# Reading an antibody interface with the enamine deaminase RidA

A lysine on a helix of the target, the enamine deaminase RidA (YjgF/YER057c/UK114 family) from Pseudomonadota, offers its positive charge to two acidic side chains of an antibody Fv. The surrounding site mixes polar residues with exposed hydrophobic ones.

Target sequence: MTITRFPYEGLGRCEAVVSNGLVYAVATDPQNADGILAQTKNALDELRRILEKAGSGKPGLLQATVYLNNITQKSEMDAIWIDWIGPEKNWPQRACVGVDLDKGCLIEIVVTAKVLRSLGE

Starting design: VH: QVQLVQSGAEVKKPGASVKVSCKASGYTFTSYIMNWVRQAPRQGLEWMGMIVPLSGITRYAQKFKDRVTMTRDTSTSTVYMELSSLRSEDTAVYYCARTGDSKLGLALAYWGQGTLVTVSS VL: DIVMTQTPLSLSVTPGQPASISCRSSESLYDPEYTIDLYWYLHKPGQPPQLLIYLVSNRYSGVPDRFSGSGSGTDFTLKISRVEAEDVGVYYCMQASPFSSTFGGGTKVEIK

Predicted complex (target, then binder):
Amino acid sequence: MTITRFPYEGLGRCEAVVSNGLVYAVATDPQNADGILAQTKNALDELRRILEKAGSGKPGLLQATVYLNNITQKSEMDAIWIDWIGPEKNWPQRACVGVDLDKGCLIEIVVTAKVLRSLGE
Amino acid sequence: QVQLVQSGAEVKKPGASVKVSCKASGYTFTSYIMNWVRQAPRQGLEWMGMIVPLSGITRYAQKFKDRVTMTRDTSTSTVYMELSSLRSEDTAVYYCARTGDSKLGLALAYWGQGTLVTVSS
Amino acid sequence: DIVMTQTPLSLSVTPGQPASISCRSSESLYDPEYTIDLYWYLHKPGQPPQLLIYLVSNRYSGVPDRFSGSGSGTDFTLKISRVEAEDVGVYYCMQASPFSSTFGGGTKVEIK
């Protein structure tokens, strides 16, 4: 069993791990922008970058858990998410829950995805 | 402090187009979704569509999607609604309406003053 | 698109008496994540619409406590415990979503 780890600038965790044809990834807004609309857009842009680096992408998404600092912002988040995820063939199983997040963080997205193509070297 | 100031009344002929503006002030323009709602004489309120000013994402009601275009100019904090191929039944007061603060979901909390568009021969 | 049906179309109320307005959606507005995007507005002549109730049952800032909202699934209700002269106008429910929003047809409330 080979585990590929994609480094993160912080210690003690990776931005993604690949094992057995599956990608495990997490994304937030690296810019810490103001407001849910900007943070959602930036978190999804970051998620795309991470998935592509790991040999996956939107069509490979299997599961997503969306953590919101304020659950009443779910519909605003979805205005961005729905445009980003695109056609039904890309739709993951998804849960969206309200929880406390680090100060300033409005959204955090955890996903599992299928590797779509062999990683380059 | 939130203000939405719309352009003035317009008279148009059938087949023409109209472009109504809505200038926002008193808040961070890109942090909230803007909607357009109209009311024809002796009729109810009718949702036309929305725009996410941060990104330009739009969603339109099915009734209008072939004739309406919503745009924004972030440098002037202004949204626009253009309705083409006007008919007499498009005579209405047109409102822009902004979503409320974070706990309000998609509530339309702030409204412009309305713009009367009259379509007649 | 979801169709929102309001009843009654009009309501004539003696001042101080209660009023109840029904709003029914063509399909369930249930959200498994526990919030329902259903809203109530009052439209008085010569003014823009004003928000009364957000997320089914929460009064917007400045709205008197005689207004209350309730409901789930397809059936929603706005109640006015004691109608006052300032409550005259047309009441609208609205369902909202990231795809589209739909107003009900409106209920005109008058004082008799």

That lysine is Lys74. Target residues carry no prefix, while H: and L: mark the binder's heavy and light chains, each numbered sequentially. Structures and binding changes alike come from a prediction model's assessment of each variant, not from measurement. Every mutant is built on, and compared with, the best design so far, called the working design.

## CDR-H2 and the loops around the target's helices

Q: H:Ser55, in CDR-H2, only grazes Ile80. What is the predicted binding outcome of H:p.Ser55Leu?

A: A large improvement. Leucine rests against Ile80 and Lys41, probably covering nonpolar surface that serine cannot. Meanwhile, the L:Thr35 backbone gains a hydrogen bond to Ser75 as L:Asp37 loses its own, and the L:Asp31 salt bridge to Lys74 and the L:Pro98 contact with Ala79 lapse. This mutant becomes the working design.

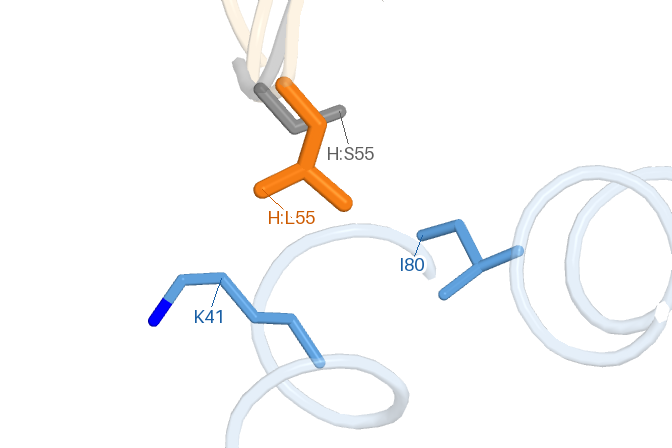
H:p.Ser55Leu is shown with the old side chain gray, the new one orange, and target residues Lys41 and Ile80 blue. Throughout, dashed lines are the polar contacts of just the one model drawn; some don't hold up in repeat predictions, and the text doesn't count them.

Q: H:Ile33 lies against Glu76, H:Arg59 skims Ala79, Ile82 and Asp83, and the L:Thr35 backbone bonds to Ser75. Is H:p.Ile33Val/H:p.Arg59Phe/L:p.Thr35Tyr worth synthesizing for tighter binding?

A: No, it is predicted to bind worse. Valine leaves Glu76 and just reaches Leu37, phenylalanine meets Ala79, and tyrosine covers Ile71 and Thr72. L:Phe99 gains Asp78 and Ala79, while L:Pro98 loses Asp78. Shortening H:Ile33 may cost useful packing, but no substitution is isolated.

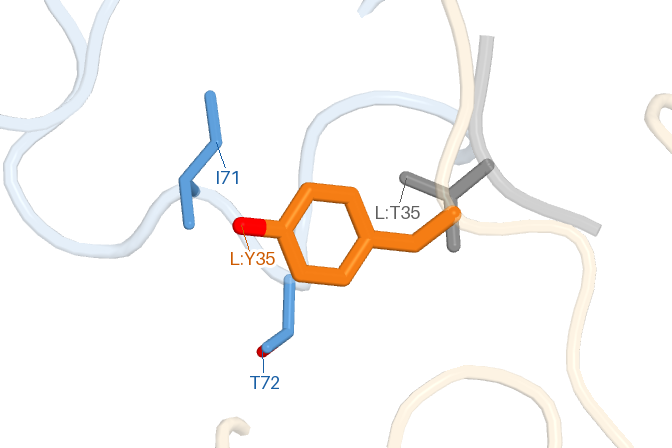
L:p.Thr35Tyr appears beside Ile71 and Thr72, with the old binder laid onto the new pose.

Q: H:Ile57 contacts Ile80 and Asp83, L:Tyr34 leans on Asp78, and L:Thr35 has its backbone bond to Ser75. Is H:p.Ile57Thr/L:p.Tyr34Arg/L:p.Thr35Trp enhancing, neutral or detrimental for modelled affinity?

A: Detrimental. Threonine touches and hydrogen-bonds to Asp83 but gives up Ile80, arginine lies against Lys74, and tryptophan meets Ile71. L:Glu33 gains a salt bridge to Arg94 while nearing the negative Asp78. Lost hydrophobic contact and neighbouring like charges could both contribute. The working design stands.

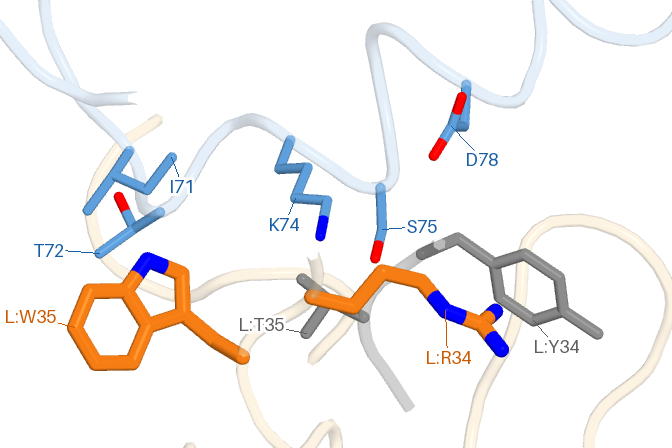
L:p.Tyr34Arg/L:p.Thr35Trp is shown with Ile71, Thr72, Lys74, Ser75 and Asp78.

## CDR-H3 and the loop from Asn70 to Gln73

Q: H:Ser102 sits against Gln73, and its backbone hydrogen-bonds to Thr72. How does H:p.Ser102Ala change affinity?

A: The prediction leaves it about unchanged. Alanine only brushes Gln73, and the H:Lys103 backbone now bonds to Thr72. The serine hydroxyl seems dispensable, but with nothing gained, serine stays.

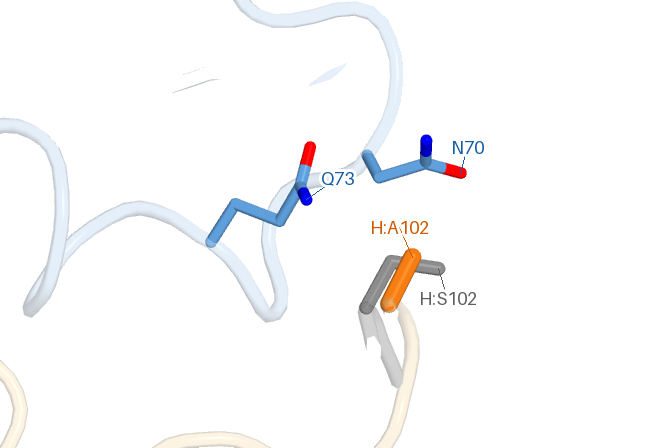
H:p.Ser102Ala is shown with Asn70 and Gln73.

Q: H:p.Ser102Gln puts a longer polar side chain in place of that same serine beside Thr72 and Gln73. Which word fits its predicted binding, stronger or weaker?

A: Neither; it is about equal. Glutamine makes only glancing contact with Asn70 and Gln73, so its amide apparently finds no steady partner. It is not kept.

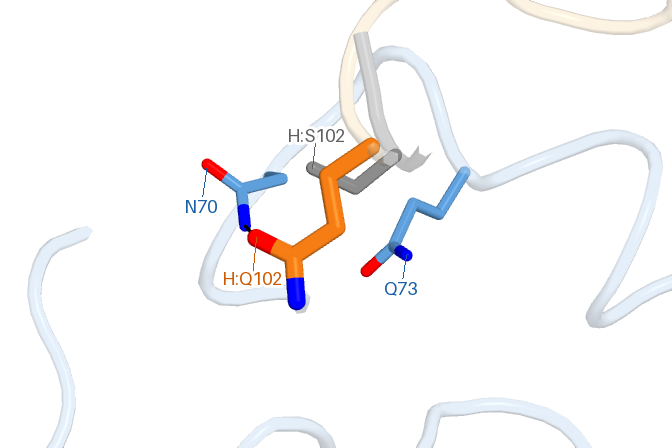
H:p.Ser102Gln is shown with Asn70 and Gln73.

## CDR-L1, CDR-H3 and the stretch around Lys74

Q: L:Tyr34, in CDR-L1, rests on Asp78. Would one anticipate L:p.Tyr34Ala binding less well than the working design?

A: No, better binding is predicted. Alanine tucks against Ile71 and Lys74, and both L:Asp31 and L:Glu33 gain salt bridges to Lys74, although L:Thr35 loses its backbone bond to Ser75. Removing the bulky ring plausibly lets the loop fit more closely. This mutant becomes the working design.

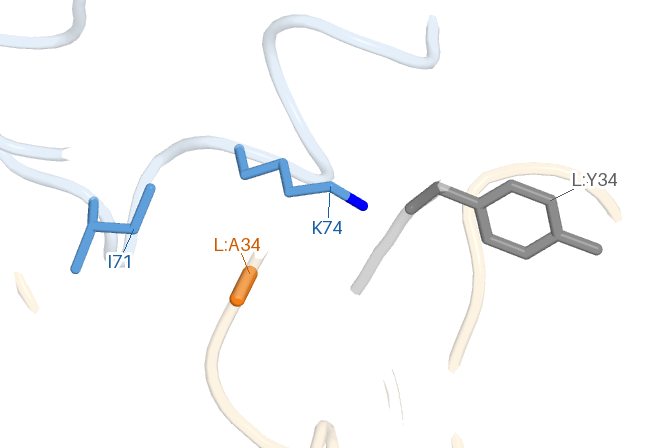
L:p.Tyr34Ala appears beside Ile71 and Lys74, with the old binder laid onto the new pose.

Q: L:Asp37 now hydrogen-bonds to Ser75. What is the computed binding outcome of L:p.Asp37Glu?

A: No meaningful shift. Glutamate makes the same bond, suggesting that Ser75 accepts a carboxylate at either length. The working design is unchanged.

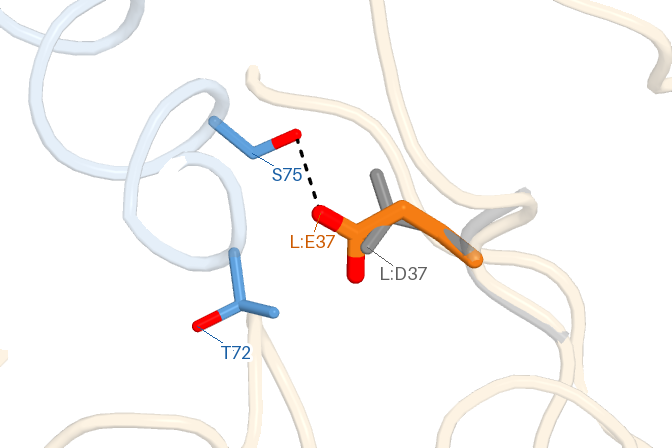
L:p.Asp37Glu is shown with Thr72 and Ser75.

Q: H:Tyr32 lightly touches Leu37, H:Lys103 skims Asn70 and Thr72, and H:Leu104 grazes Thr72. Is H:p.Tyr32Leu/H:p.Lys103Gln/H:p.Leu104His worth making for tighter binding?

A: Probably not; predicted binding looks unchanged. Leucine brushes Leu37 and Glu76, glutamine stays loosely by Asn70 and Thr72, and histidine has no steady contact. These side chains appear peripheral, and none is adopted.

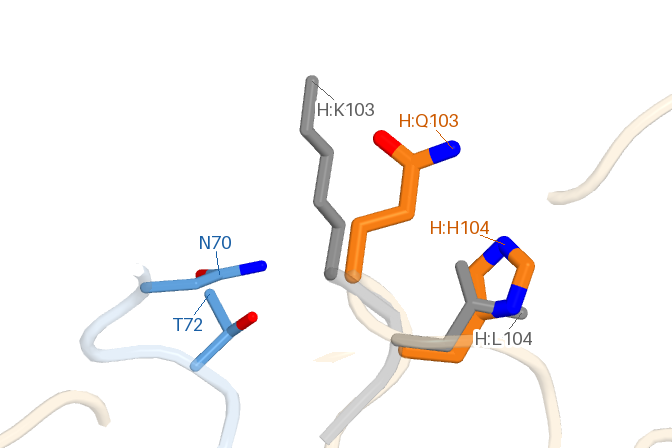
H:p.Lys103Gln/H:p.Leu104His is shown with Asn70 and Thr72.

Q: L:Ala34 nestles against Ile71 and Lys74. How should L:p.Ala34Gly be classified for modelled affinity: enhancing, neutral or detrimental?

A: Neutral. Glycine retains only a faint contact with Lys74. Alanine's advantage therefore probably owes more to the absence of tyrosine than to its own methyl group. Alanine stays.

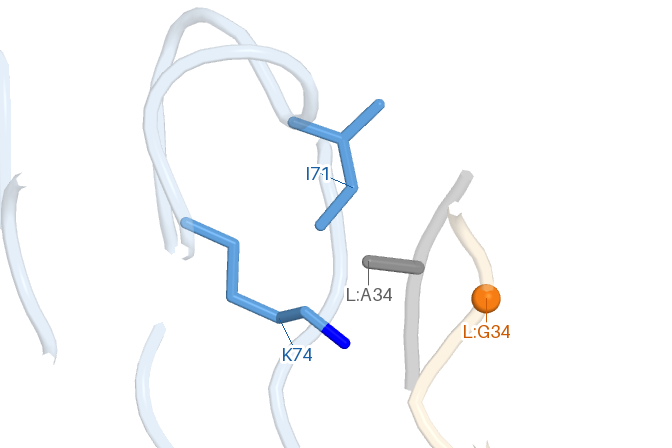
L:p.Ala34Gly is shown with Ile71 and Lys74.

Q: H:Ser102 still contacts Gln73. How does H:p.Ser102Thr change affinity?

A: It is expected to stay about the same. Threonine leans on Asn70 instead, and L:Ala34 slips off Ile71. Serine, alanine, glutamine and threonine all fare alike, so this position seems undemanding. Serine remains.

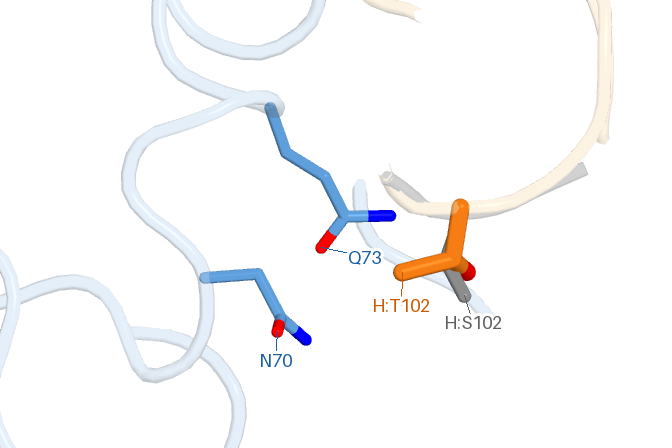
H:p.Ser102Thr is shown with Asn70 and Gln73.

Q: L:Glu33 forms salt bridges with Lys74 and Arg94, lies against Lys74, Ala95 and Cys96, and hydrogen-bonds to the Cys96 backbone. It also sits near the like charge of Asp78. Is predicted binding stronger or weaker with L:p.Glu33Gly?

A: Neither; the two are about level. Glycine scarcely reaches Ile71 and Cys96, and L:Ala34 loses Ile71. The lost contacts do not explain the tie. Perhaps repulsion from Asp78 and the cost of stripping water from a carboxylate offset glutamate's attractions. Glutamate is retained.

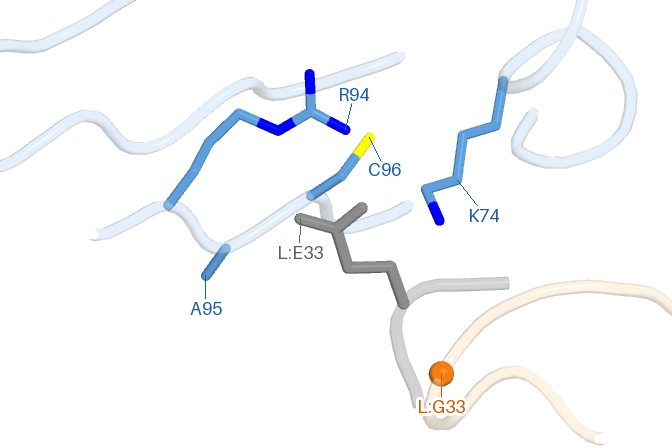
L:p.Glu33Gly is shown with Lys74, Arg94, Ala95 and Cys96.

## CDR-H1 and the surfaces near Asp34 and Ile82

Q: H:Ser31, in CDR-H1, grazes Asp34 and Leu37, L:Asp37 bonds to Ser75, and L:Phe99, in CDR-L3, covers Ile82. Would one anticipate weaker binding from H:p.Ser31Asn/L:p.Asp37Glu/L:p.Phe99Leu?

A: No, the prediction is for better binding. Asparagine hydrogen-bonds to Asp34, glutamate keeps the Ser75 bond, and leucine keeps the Ile82 contact, while L:Ala34 loses Ile71. An amide reaching a carboxylate is a plausible source of the gain, and L:p.Asp37Glu alone is neutral, but leucine or the combination may also matter. All three enter the working design.

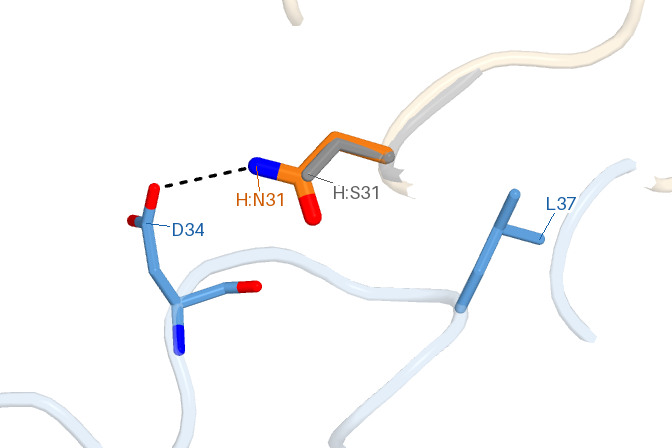
H:p.Ser31Asn is shown with Asp34 and Leu37.

Q: H:Asn31 hydrogen-bonds to Asp34. What is the predicted binding outcome of H:p.Asn31Pro?

A: A large reduction. Proline merely brushes Leu37, and H:Ile33 comes away from Glu76. Proline cannot donate a hydrogen bond and restricts the backbone, so it probably distorts the loop as well as losing Asp34. Asparagine stays.

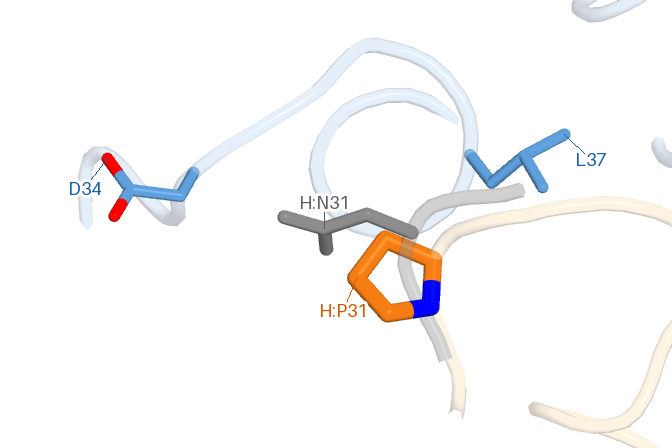
H:p.Asn31Pro is shown with Asp34 and Leu37.

Q: Only light contacts join H:Tyr32 to Leu37, H:Arg59 to Ile82 and Asp83, and H:Gly105 to Thr72 and Glu76. Is H:p.Tyr32Pro/H:p.Arg59Tyr/H:p.Gly105Thr worth synthesizing for tighter binding?

A: No, it is predicted to bind far worse. Tyrosine rests on Ala79 and hydrogen-bonds to its backbone, and threonine bonds to the Thr72 backbone. However, H:Ile33 loses Glu76 and L:Glu33 loses its bond to Cys96. Proline may again disturb CDR-H1, though its effect cannot be separated from the others. The working design stands.

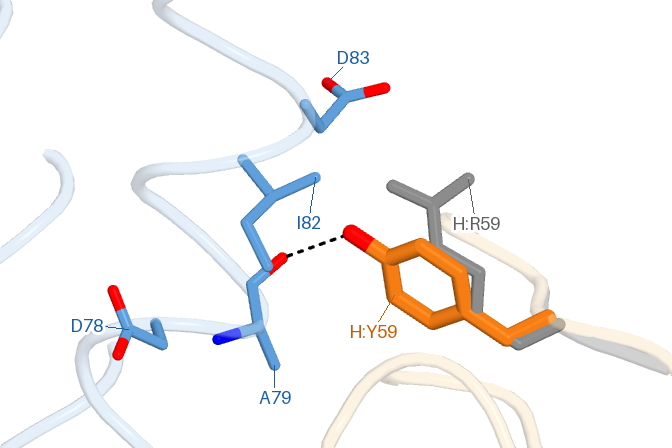
H:p.Arg59Tyr is shown with Asp78, Ala79, Ile82 and Asp83.

## The whole interface

The best design overall carries H:p.Ser31Asn/H:p.Ser55Leu/L:p.Tyr34Ala/L:p.Asp37Glu/L:p.Phe99Leu. It is predicted to bind far better than the start, and its interface is modelled with confidence.

Final design: VH: QVQLVQSGAEVKKPGASVKVSCKASGYTFTNYIMNWVRQAPRQGLEWMGMIVPLLGITRYAQKFKDRVTMTRDTSTSTVYMELSSLRSEDTAVYYCARTGDSKLGLALAYWGQGTLVTVSS VL: DIVMTQTPLSLSVTPGQPASISCRSSESLYDPEATIELYWYLHKPGQPPQLLIYLVSNRYSGVPDRFSGSGSGTDFTLKISRVEAEDVGVYYCMQASPLSSTFGGGTKVEIK

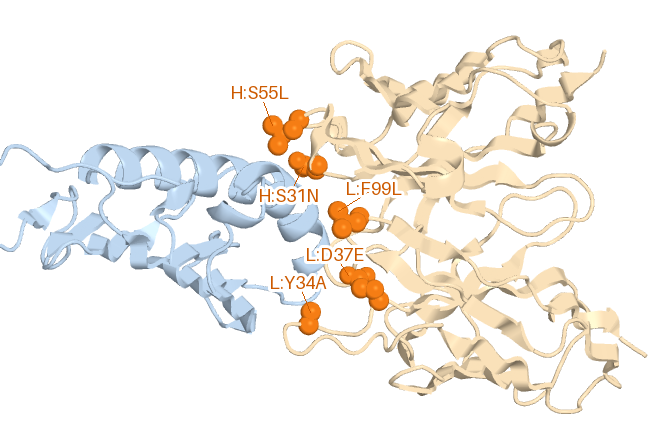
The final complex is shown with the target pale blue, the binder pale orange, and side chains that differ from the start as orange spheres.

The predictions favor hydrophobic cover for the target's helices. The clearest case is H:Leu55 on Lys41 and Ile80, flanked by H:Leu54 on Leu37, Ala38 and Lys41 and by H:Ile57 on Ile80 and Asp83. L:Pro98 and L:Leu99 cover Ile82. Beside Lys74, they favor a small residue, such as L:Ala34 or glycine.

The favored design also supplies polar partners: the H:Asn31 amide for Asp34, and a carboxylate, L:Glu37, for Ser75. L:Asp31 and L:Glu33 pair with Lys74, although the glutamate is replaceable by glycine. Varying H:Ser102 through H:Leu104 offers little.

The predictions disfavor proline in place of H:Asn31, and possibly of H:Tyr32. Every mutant that parts H:Ile33 from Glu76 fares worse, as do both that replace L:Thr35 with a large aromatic, though neither effect is isolated. New contacts elsewhere do not rescue these mutants, so the predictions favor keeping CDR-H1 seated and CDR-L1 compact.